# Nanobody design against an SH3b domain-containing protein

The target is an SH3b domain-containing protein from Planktothricoides.

Target sequence: MLRNIFAIAISSAITTTSFGVHAQPQPDNRGNFRNVNWQSWRVVDRDPNGLNCRQGPGTNYNILRRFRFLTQIAPVSSREVKLDKDRDPWVEVIVDNNQSCFVRSHSAFILPSWDFYQQN

Starting nanobody, numbered sequentially along the chain: QVQLVESGGGLVQAGGSLRLSCAASGRTSSIDAMGWFRQAPGKEREFVAAINWSDGSTYYADSVKGRFTISRDNAKNTVYLQMNSLKPEDTAVYYCAALILRRGYLGGYYLEIYWGQGTQVTVSS

Co-folded model of the target and the binder:
């Protein structure tokens, strides 16, 4: 259960001044991420065939590759979503040097992530 | 904060078996899943297996299905990987991972992943 101290601080900061708080991406009530300004994401699609990554934003584009469960992915530098013909958001993610593809920007498929490593 | 200690790695001949263990300590009550990844020299770290901590459902990479079995001991906060019919291509450092699904302050969910230091598995031909 989150403490309410941030709720009070956020109310004050939002109404009075632009104190920069880099908020974690939040899905809407249908699970869509329209803000993808986060450096690290994990595939959470449990489909054994993996998460499709396509040439463009929409299921009408060819699949370029599939990402397995818990693959780490990152948006391209623009960190913007593009809408398909049904107005559903897709995010362009880095595959390797100079290659990218689009995944559905939805909490059923991807989540923002933090990684913690042992210091020893 | 979660600490992970792997054990059970070693050298084994092809066709052999090993059992890896990973004990979690610290804030373990929030763990949602535990699992194993591996990284061979010159390759990216890849998913091997995971187990959902609440309901025990399991997930495997295609390359290990039928040969590897993930299991848990809730009382010890420990996950195991039984690796049978080992092949030289299974040679890698195996990392334990603890997965925590967190609710962000502004709503929504994000995934925290805690990594162990790894244990070497070498499968000789």
């Amino acid at each position: 259960m989150l403490r309410n101290i941030f709720a009070i601080a956020i109310s004050s900061a939002i109404t009075t001044t632009s104190f920069g708080v880099h908020a974690q991406p939040q899905p809407d009530n249908r699970g869509n991420f329209r803000n993808v300004n986060w450096q690290s994401w994990r595939v959470v699609d449990r489909d054994p065939n993996g998460l499709n990554c396509r040439q463009g934003p929409g299921t009408n584009y060819n699949i370029l590759r599939r990402f397995r469960f818990l693959t780490q992915i990152a948006p391209v530098s623009s960190r913007e979503v593009k809408l398909d013909k049904d107005r559903d958001p897709w995010v362009e993610v880095i595959v390797d040097n100079n290659q990218s593809c689009f995944v559905r920007s939805h909490s059923a498929f991807i989540l923002p992530s933090w990684d913690f490593y042992q210091q020893n | 904060q979660v600490q992970l200690v792997e054990s059970g790695g070693g050298l084994v001949q092809a066709g052999g078996s090993l059992r890896l263990s990973c004990a979690a300590s610290g804030r373990t009550s929030s763990i949602d899943a535990m699992g194993w990844f591996r990284q061979a020299p010159g390759k990216e770290r890849e998913f091997v297996a995971a187990i959902n901590w609440s309901d025990g459902s399991t997930y495997y990479a295609d390359s290990v299905k039928g040969r590897f079995t993930i299991s848990r001991d809730n009382a010890k906060n420990t996950v195991y990987l039984q690796m049978n019919s080992l092949k030289p291509e299974d040679t890698a450092v195996y990392y334990c991972a603890a997965l925590i699904l967190r609710r962000g302050y502004l709503g929504g969910y994000y995934l925290e992943i805690y990594w162990g230091q790894g244990t070497q598995v070498t499968v000789s031909s």

All structures and binding effects described here are inferred by computation, not observed in experiments.

## Round 1: Y59A, G107L and Y114E

Together, Y59A, G107L and Y114E are predicted to impair binding relative to the starting nanobody, our first reference. Tyr59 in CDR2 originally packs against target Arg46, and Tyr114 in CDR3 against target Phe116. The variant docks differently, with Ala59 against target Phe19, Phe116 and Gln119, while Leu107 and Glu114 find no stable partner. Losing aromatic packing is a plausible cost, and the mutations are dropped.

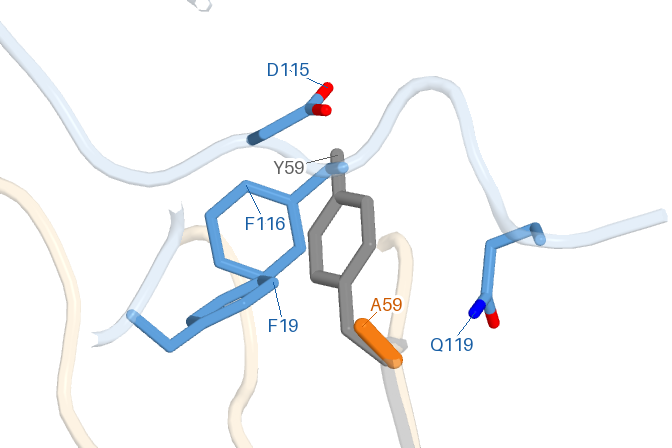
Y59A near target Phe19, Phe116 and Gln119, with the old side chain in gray, the new one in orange and target residues in blue. Only one of the repeated predictions is pictured each time, with dashes for its possible hydrogen bonds; the text counts only contacts that most of the models share.

## Round 2: L106F, G107D and Y109V

The CDR3 mutations L106F, G107D and Y109V leave predicted binding essentially unchanged. Binder residue 106 gives up its backbone hydrogen bond to target Gln26, but neighboring Tyr105 makes one instead, which may compensate. Positions 107 and 109 only skim the target before and after. The reference stays.

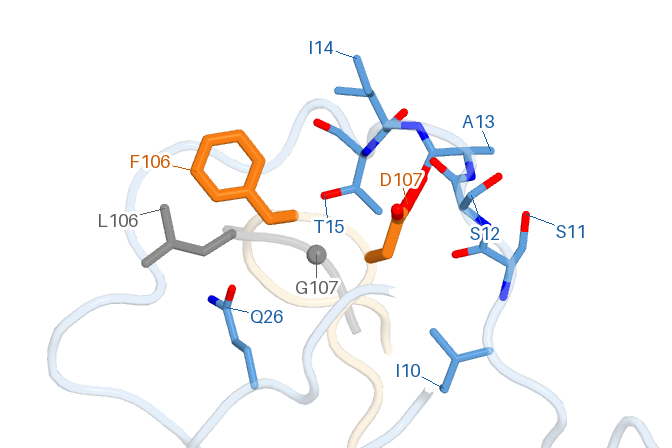
L106F and G107D with target Ile10 through Thr15 and Gln26.

## Round 3: I113R

I113R is predicted to destabilize the complex severely. Ile113 in CDR3 packs against target Arg42, and its backbone hydrogen-bonds to that of target Trp114 and Phe116, much as paired β-strands do. The variant has no reliable docking model, but a positive charge beside Arg42 would plausibly disturb this pairing. Ile113 is retained.

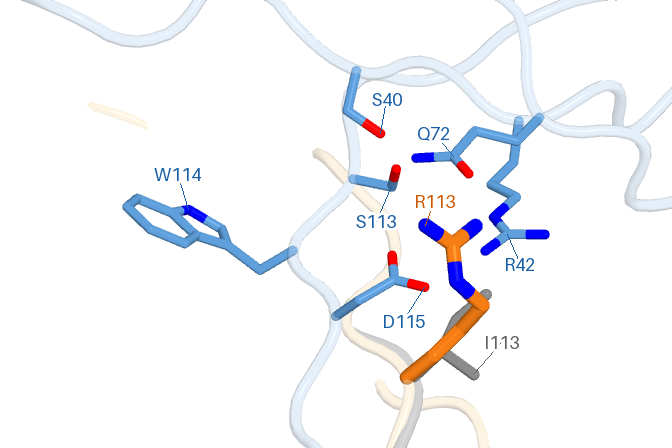
I113R overlaid near target Arg42, Gln72, Trp114 and Asp115.

## Round 4: I113H

With I113H, binding is predicted to be greatly impaired, and the mutation is discarded. Again the complex cannot be modelled with confidence. Histidine is mostly neutral, so charge repulsion is unlikely to be the whole story: the spot beside target Arg42 seems to prefer a nonpolar side chain.

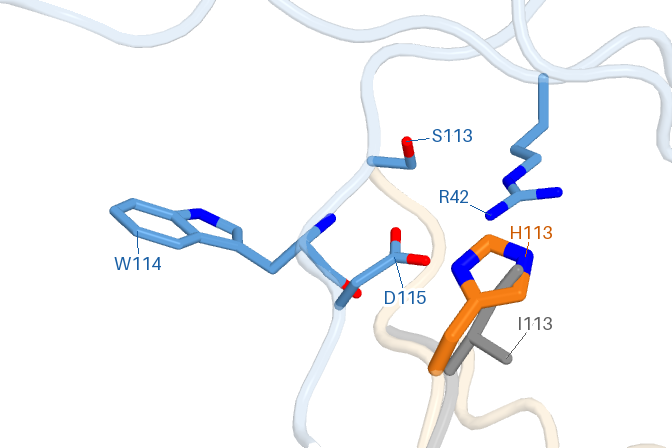
I113H overlaid near target Arg42, Ser113, Trp114 and Asp115.

## Round 5: Y59D, G107A and Y110W

Combining Y59D, G107A and Y110W is predicted to make little difference to binding. In a shifted pose, Asp59 loses the tyrosine's packing on target Arg46 and just reaches Phe69, while Ala107 brushes target Gln26 as glycine did. In CDR3, Trp110 keeps the tyrosine's contacts with target Gln24 and Pro112, suggesting that either aromatic ring can serve here. Nothing is carried forward.

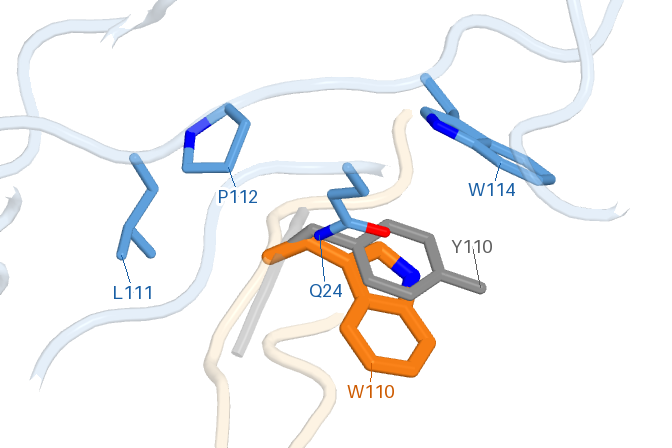
Y110W beside target Gln24, Leu111, Pro112 and Trp114.

## Round 6: L101I

L101I, in CDR3, is predicted to impair binding. Leu101 only grazes target Leu111; isoleucine loses that contact, and the pose shifts. So faint a contact hardly explains the result, although branching closer to the backbone might alter the loop's shape. Leu101 stays.

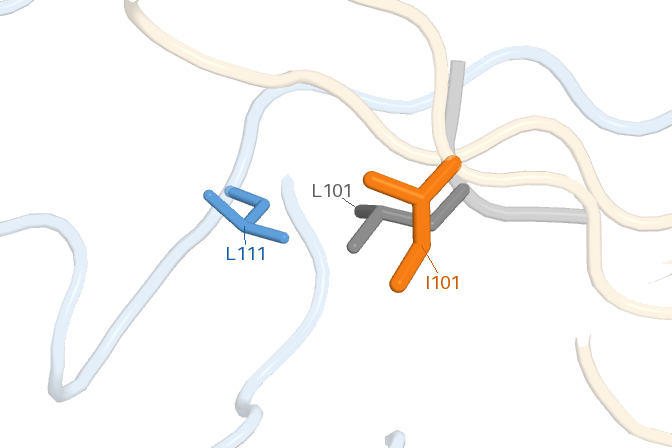
L101I near target Leu111.

## Round 7: N52V, Y105I and G107H

The set N52V, Y105I and G107H is predicted to improve binding and becomes the reference. In CDR2, Asn52 had no lasting contact, whereas Val52 packs on target Arg46, whose long aliphatic stem suits a nonpolar neighbor. His107 replaces a glancing contact at target Gln26 with packing on Ile10, Ser11 and Ser12 and hydrogen bonds to the backbone of Ser12 and Ala13. Ile105 remains peripheral.

As the pose shifts, binder Asp55 and Asp62 form salt bridges with target Arg46 and Arg68, respectively, and binder Tyr59 packs on target Phe69. The gain cannot be assigned to any single mutation.

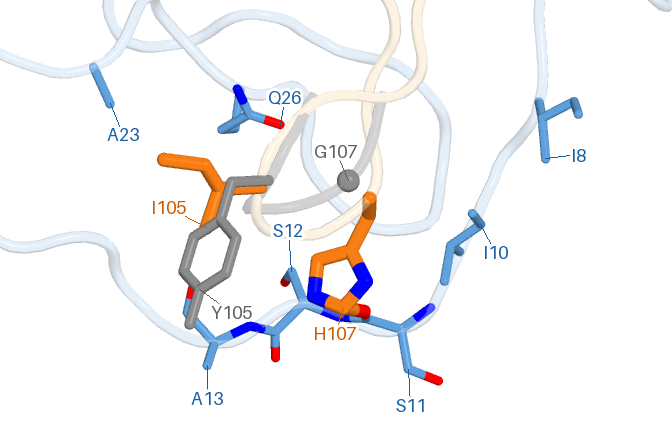
Y105I and G107H with target Ile10, Ser11, Ser12, Ala13 and Gln26.

## Round 8: D55E, G104A and Y114W

A large loss of complex stability is predicted for D55E, G104A and Y114W. The nanobody adopts another pose, in which Glu55 has lost the salt bridge to target Arg46 and merely approaches Arg68. Ala104 lacks glycine's faint contact with target Gln26, and Trp114 abandons target Phe116. Each substitution is conservative but larger, so fit may matter as much as chemical class. The reference holds.

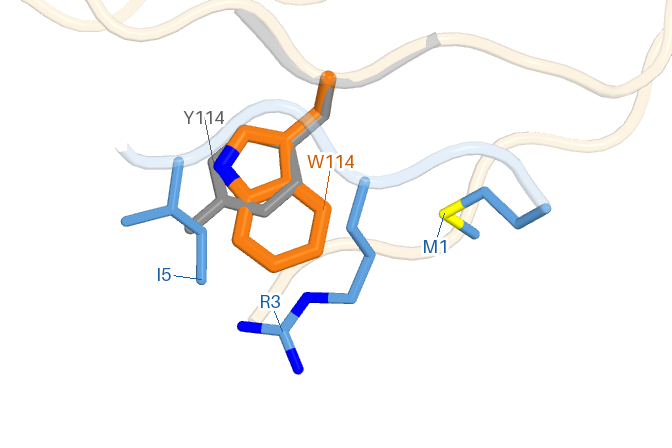
Y114W with target Met1, Arg3 and Ile5.

## Round 9: D55F, L106T and E112H

D55F, L106T and E112H are predicted to impair binding sharply and are not kept. With no trustworthy pose, we can only consider what they replace: Asp55's salt bridge to target Arg46, Leu106's packing on target Thr15 and Gln26, and Glu112's packing on target Phe116. Phenylalanine cannot form that salt bridge, but either CDR3 mutation could also be responsible.

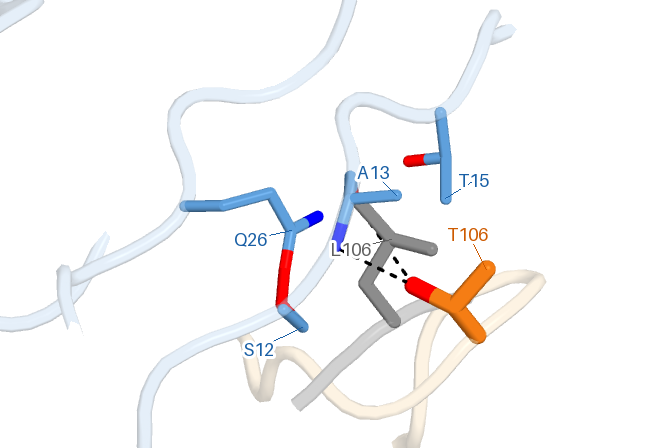
L106T near target Ser12, Ala13, Thr15 and Gln26.

## Round 10: I113F

On this reference, I113F is predicted to destabilize the complex substantially. Locally it looks comfortable: Phe113 preserves the backbone pairing and the packing on target Arg42, and also reaches target Leu70 and Asp115. However, the pose shifts, and binder Phe47 and Leu101 lose their packing on target Leu70 and Ile5, respectively. The ring may be hard to accommodate among its present neighbors, so isoleucine remains.

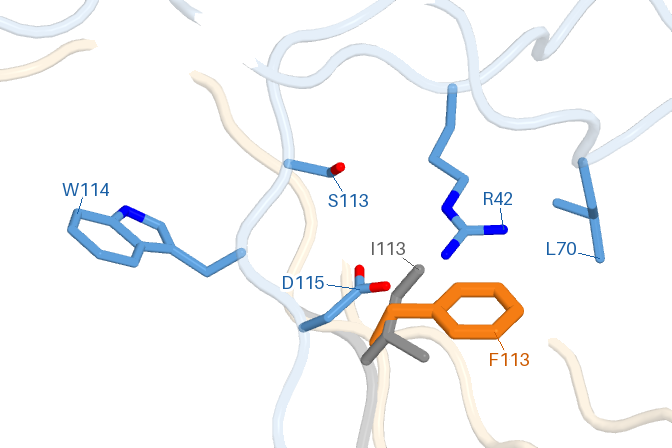
I113F among target Arg42, Leu70, Trp114 and Asp115.

## Round 11: Y109R

Y109R is predicted to stabilize the complex, giving a new reference. Tyr109 in CDR3 packed on target Ile8 and Leu111, whereas Arg109 lightly touches a broader patch that includes target Pro25, Gln26, Pro27, Phe33 and Ser107. Binder Tyr59 gains a hydrogen bond to the backbone of target Arg46, while Leu101 and His107 loosen their hold on the target's N-terminal segment. A flexible polar side chain may let the nanobody settle better, but the contacts offer no clear explanation.

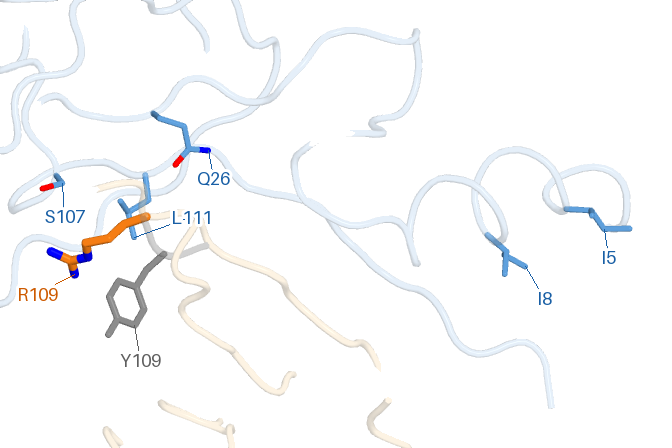
Y109R with target Ile5, Ile8, Gln26, Ser107 and Leu111.

## Round 12: G108L, Y110H and Y114F

When G108L, Y110H and Y114F are introduced together, binding is predicted to be severely impaired, and the reference is unchanged. No dependable pose emerges. Gly108 lay lightly against target Gln26 and Pro27, Tyr110 packed on target Gln24 and Pro112, and Tyr114 on target Phe116. Histidine offers less nonpolar surface at 110 and phenylalanine removes a hydroxyl at 114, but the effects cannot be separated.

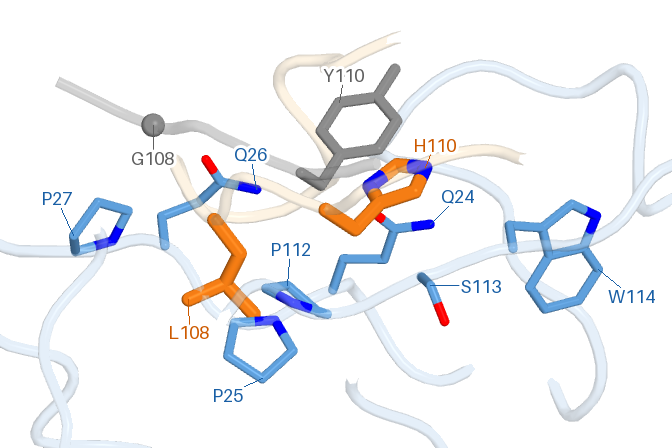
Y110H and G108L overlaid near target Gln24, Gln26, Pro27 and Pro112.

## Round 13: G108F

G108F is predicted to improve binding and joins the reference. Where glycine only skimmed target Gln26 and Pro27, Phe108 packs on target Leu111, and binder His107 gains a hydrogen bond to the backbone of target Asn29. This mutation stands alone, so the credit is clear. The likely reason is that the ring covers a hydrophobic side chain that glycine could not reach.

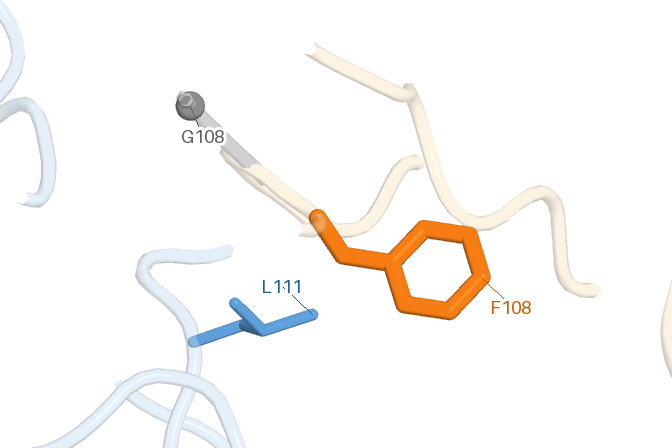
G108F beside target Leu111.

## Round 14: H107D

For H107D, the prediction is a strongly destabilized complex, so histidine is retained. By now, His107 hydrogen-bonds to the backbone of target Asn29 and Gly31 and packs on Arg30 and Gly31; Asp107 barely reaches target Pro27. The pose shifts, separating binder Phe108 from target Leu111, Arg109 from target Pro27, and Trp115 from its hydrogen-bond partner, target Asp115. Aspartate was tolerated alongside other mutations in round 2, so the penalty probably depends on the current loop arrangement.

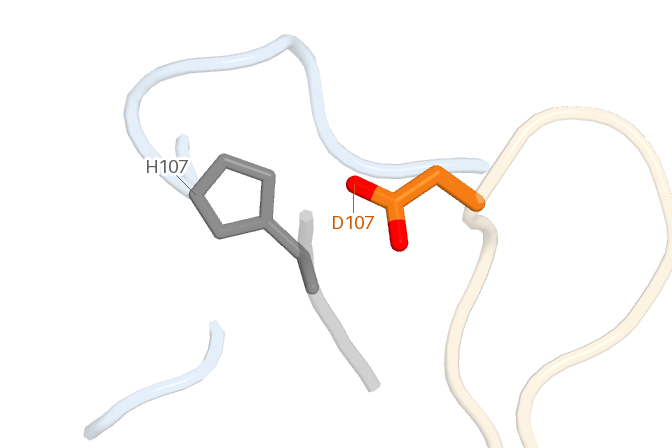
H107D, with no target residue close enough to be drawn.

## Round 15: S57G, F108L and L111F

S57G, F108L and L111F are predicted to impair binding greatly and are set aside. In a different pose, Gly57 in CDR2 lacks the serine's hydrogen bond to target Arg46, and Leu108 packs on target Pro27 instead of Leu111. In CDR3, Phe111 packs widely, on target Arg42, Val44, Leu70, Leu111 and Trp114, but loses the leucine's backbone hydrogen bonds to target Pro112 and Trp114. Extra side-chain contact seems a poor exchange for backbone pairing, though the other mutations may share the blame.

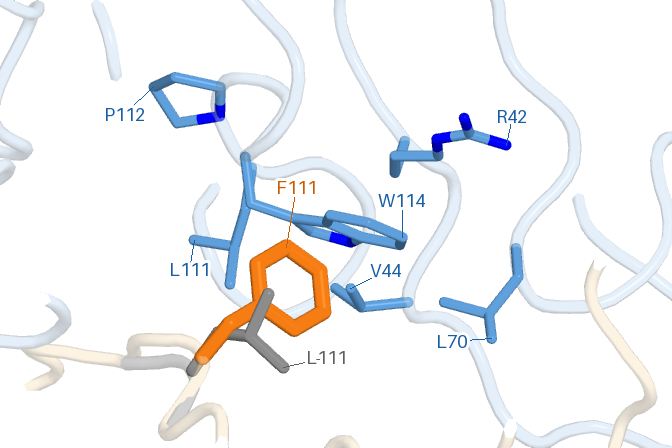
L111F among target Arg42, Val44, Leu70, Leu111, Pro112 and Trp114.

## Round 16: L101G, L106V and Y110W

The combination L101G, L106V and Y110W is predicted to destabilize the complex heavily, leaving the reference in place. The variant's docking is too uncertain to interpret. Previously, Leu101 grazed target Val44 and Leu111, Leu106 grazed target Asn29, and Tyr110 packed on target Gln24, Pro112 and Trp114. Since Trp110 was tolerated in round 5 and L101I was unfavorable alone, a loop-supporting role for Leu101 is one possible explanation.

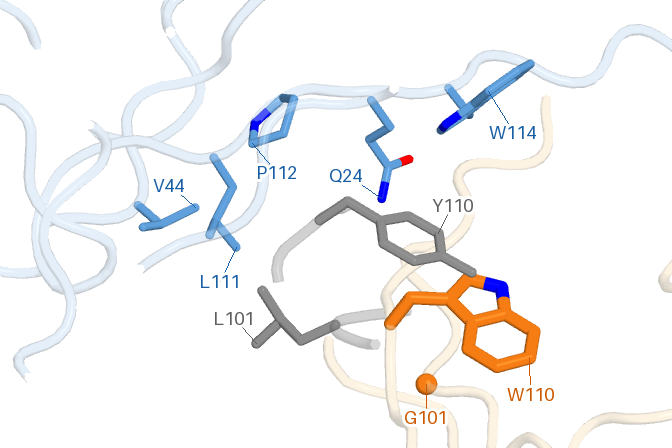
Y110W and L101G overlaid near target Gln24, Val44, Leu111, Pro112 and Trp114.

## Round 17: H107G, L111A and I113F

Made together, H107G, L111A and I113F are predicted to improve binding, and all are carried forward. Gly107 gives up the histidine's contacts with the target loop from Asn29 to Gly31. Ala111 still packs on target Arg42 and Leu111 and keeps its backbone hydrogen bonds. Phe113 likewise stays paired and adds packing on target Leu70, which binder Phe37 and Phe47 relinquish. Binder Ala33, Phe47 and Tyr59 gain packing on target Phe69, Arg68 and Pro48, respectively.

Compare round 10, where I113F alone was unfavorable. Binder residues 111 and 113 point to the same side of their strand, so shrinking one may make room for enlarging the other. That remains an inference, because positions 107, 108 and 109 also differ between these variants.

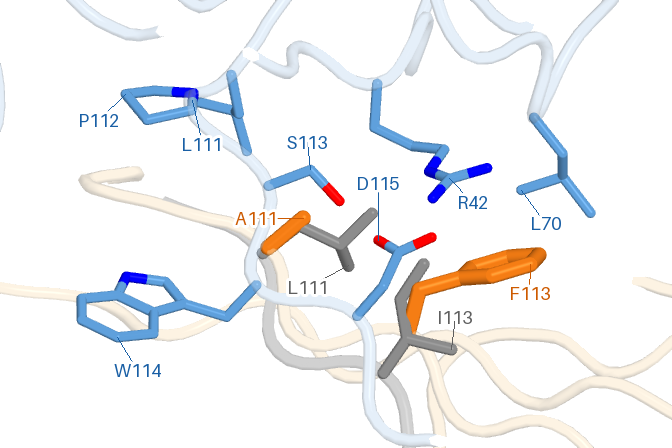
L111A and I113F with target Arg42, Leu70, Leu111, Pro112 and Trp114.

## The resulting design

The round 17 variant is the best overall, with a confidently modelled interface, and is predicted to improve binding greatly over the start. It carries N52V, Y105I, G108F, Y109R, L111A and I113F, with position 107 back to glycine.

Final sequence: QVQLVESGGGLVQAGGSLRLSCAASGRTSSIDAMGWFRQAPGKEREFVAAIVWSDGSTYYADSVKGRFTISRDNAKNTVYLQMNSLKPEDTAVYYCAALILRRGILGFRYAEFYWGQGTQVTVSS

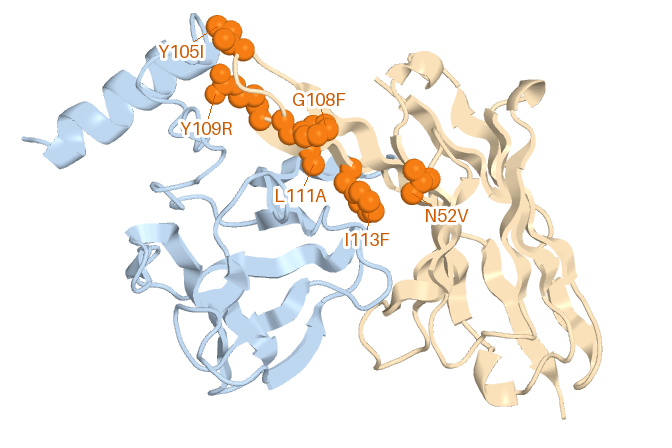
The final complex, with the target in pale blue, the binder in pale orange and side chains that differ from the start as orange spheres.

## What this target wants from a binder

Above all, the predictions favor backbone pairing between binder residues 111, 113 and 115 and target Pro112, Trp114 and Phe116. Position 113 should be hydrophobic, facing target Arg42 and Leu70, and the best combination places phenylalanine there with alanine at 111. Around this strand, the models favor aromatic rings: Phe108 on target Leu111, Tyr110 on target Gln24, Pro112 and Trp114, Tyr114 alongside Glu112 on target Phe116, and framework Trp115 on target Tyr117. Arginine is preferred to tyrosine at 109.

A second patch centers on target Arg46, Arg68 and Phe69. Here the preferred binder supplies nonpolar packing from Ala33, Phe47, Val52 and Leu99, a salt bridge from Asp55 to Arg46, and both packing and a hydrogen bond from Tyr59.

The predictions argue against arginine or histidine at 113, replacing Leu101, and aspartate at 107 in the remodelled loop. Enlarging 111 and changing Asp55 or Tyr114 also look risky, though these were tried only in combinations. Bulky side chains along the paired strand are best chosen together with their neighbors, since more contact at one position can cost contacts elsewhere.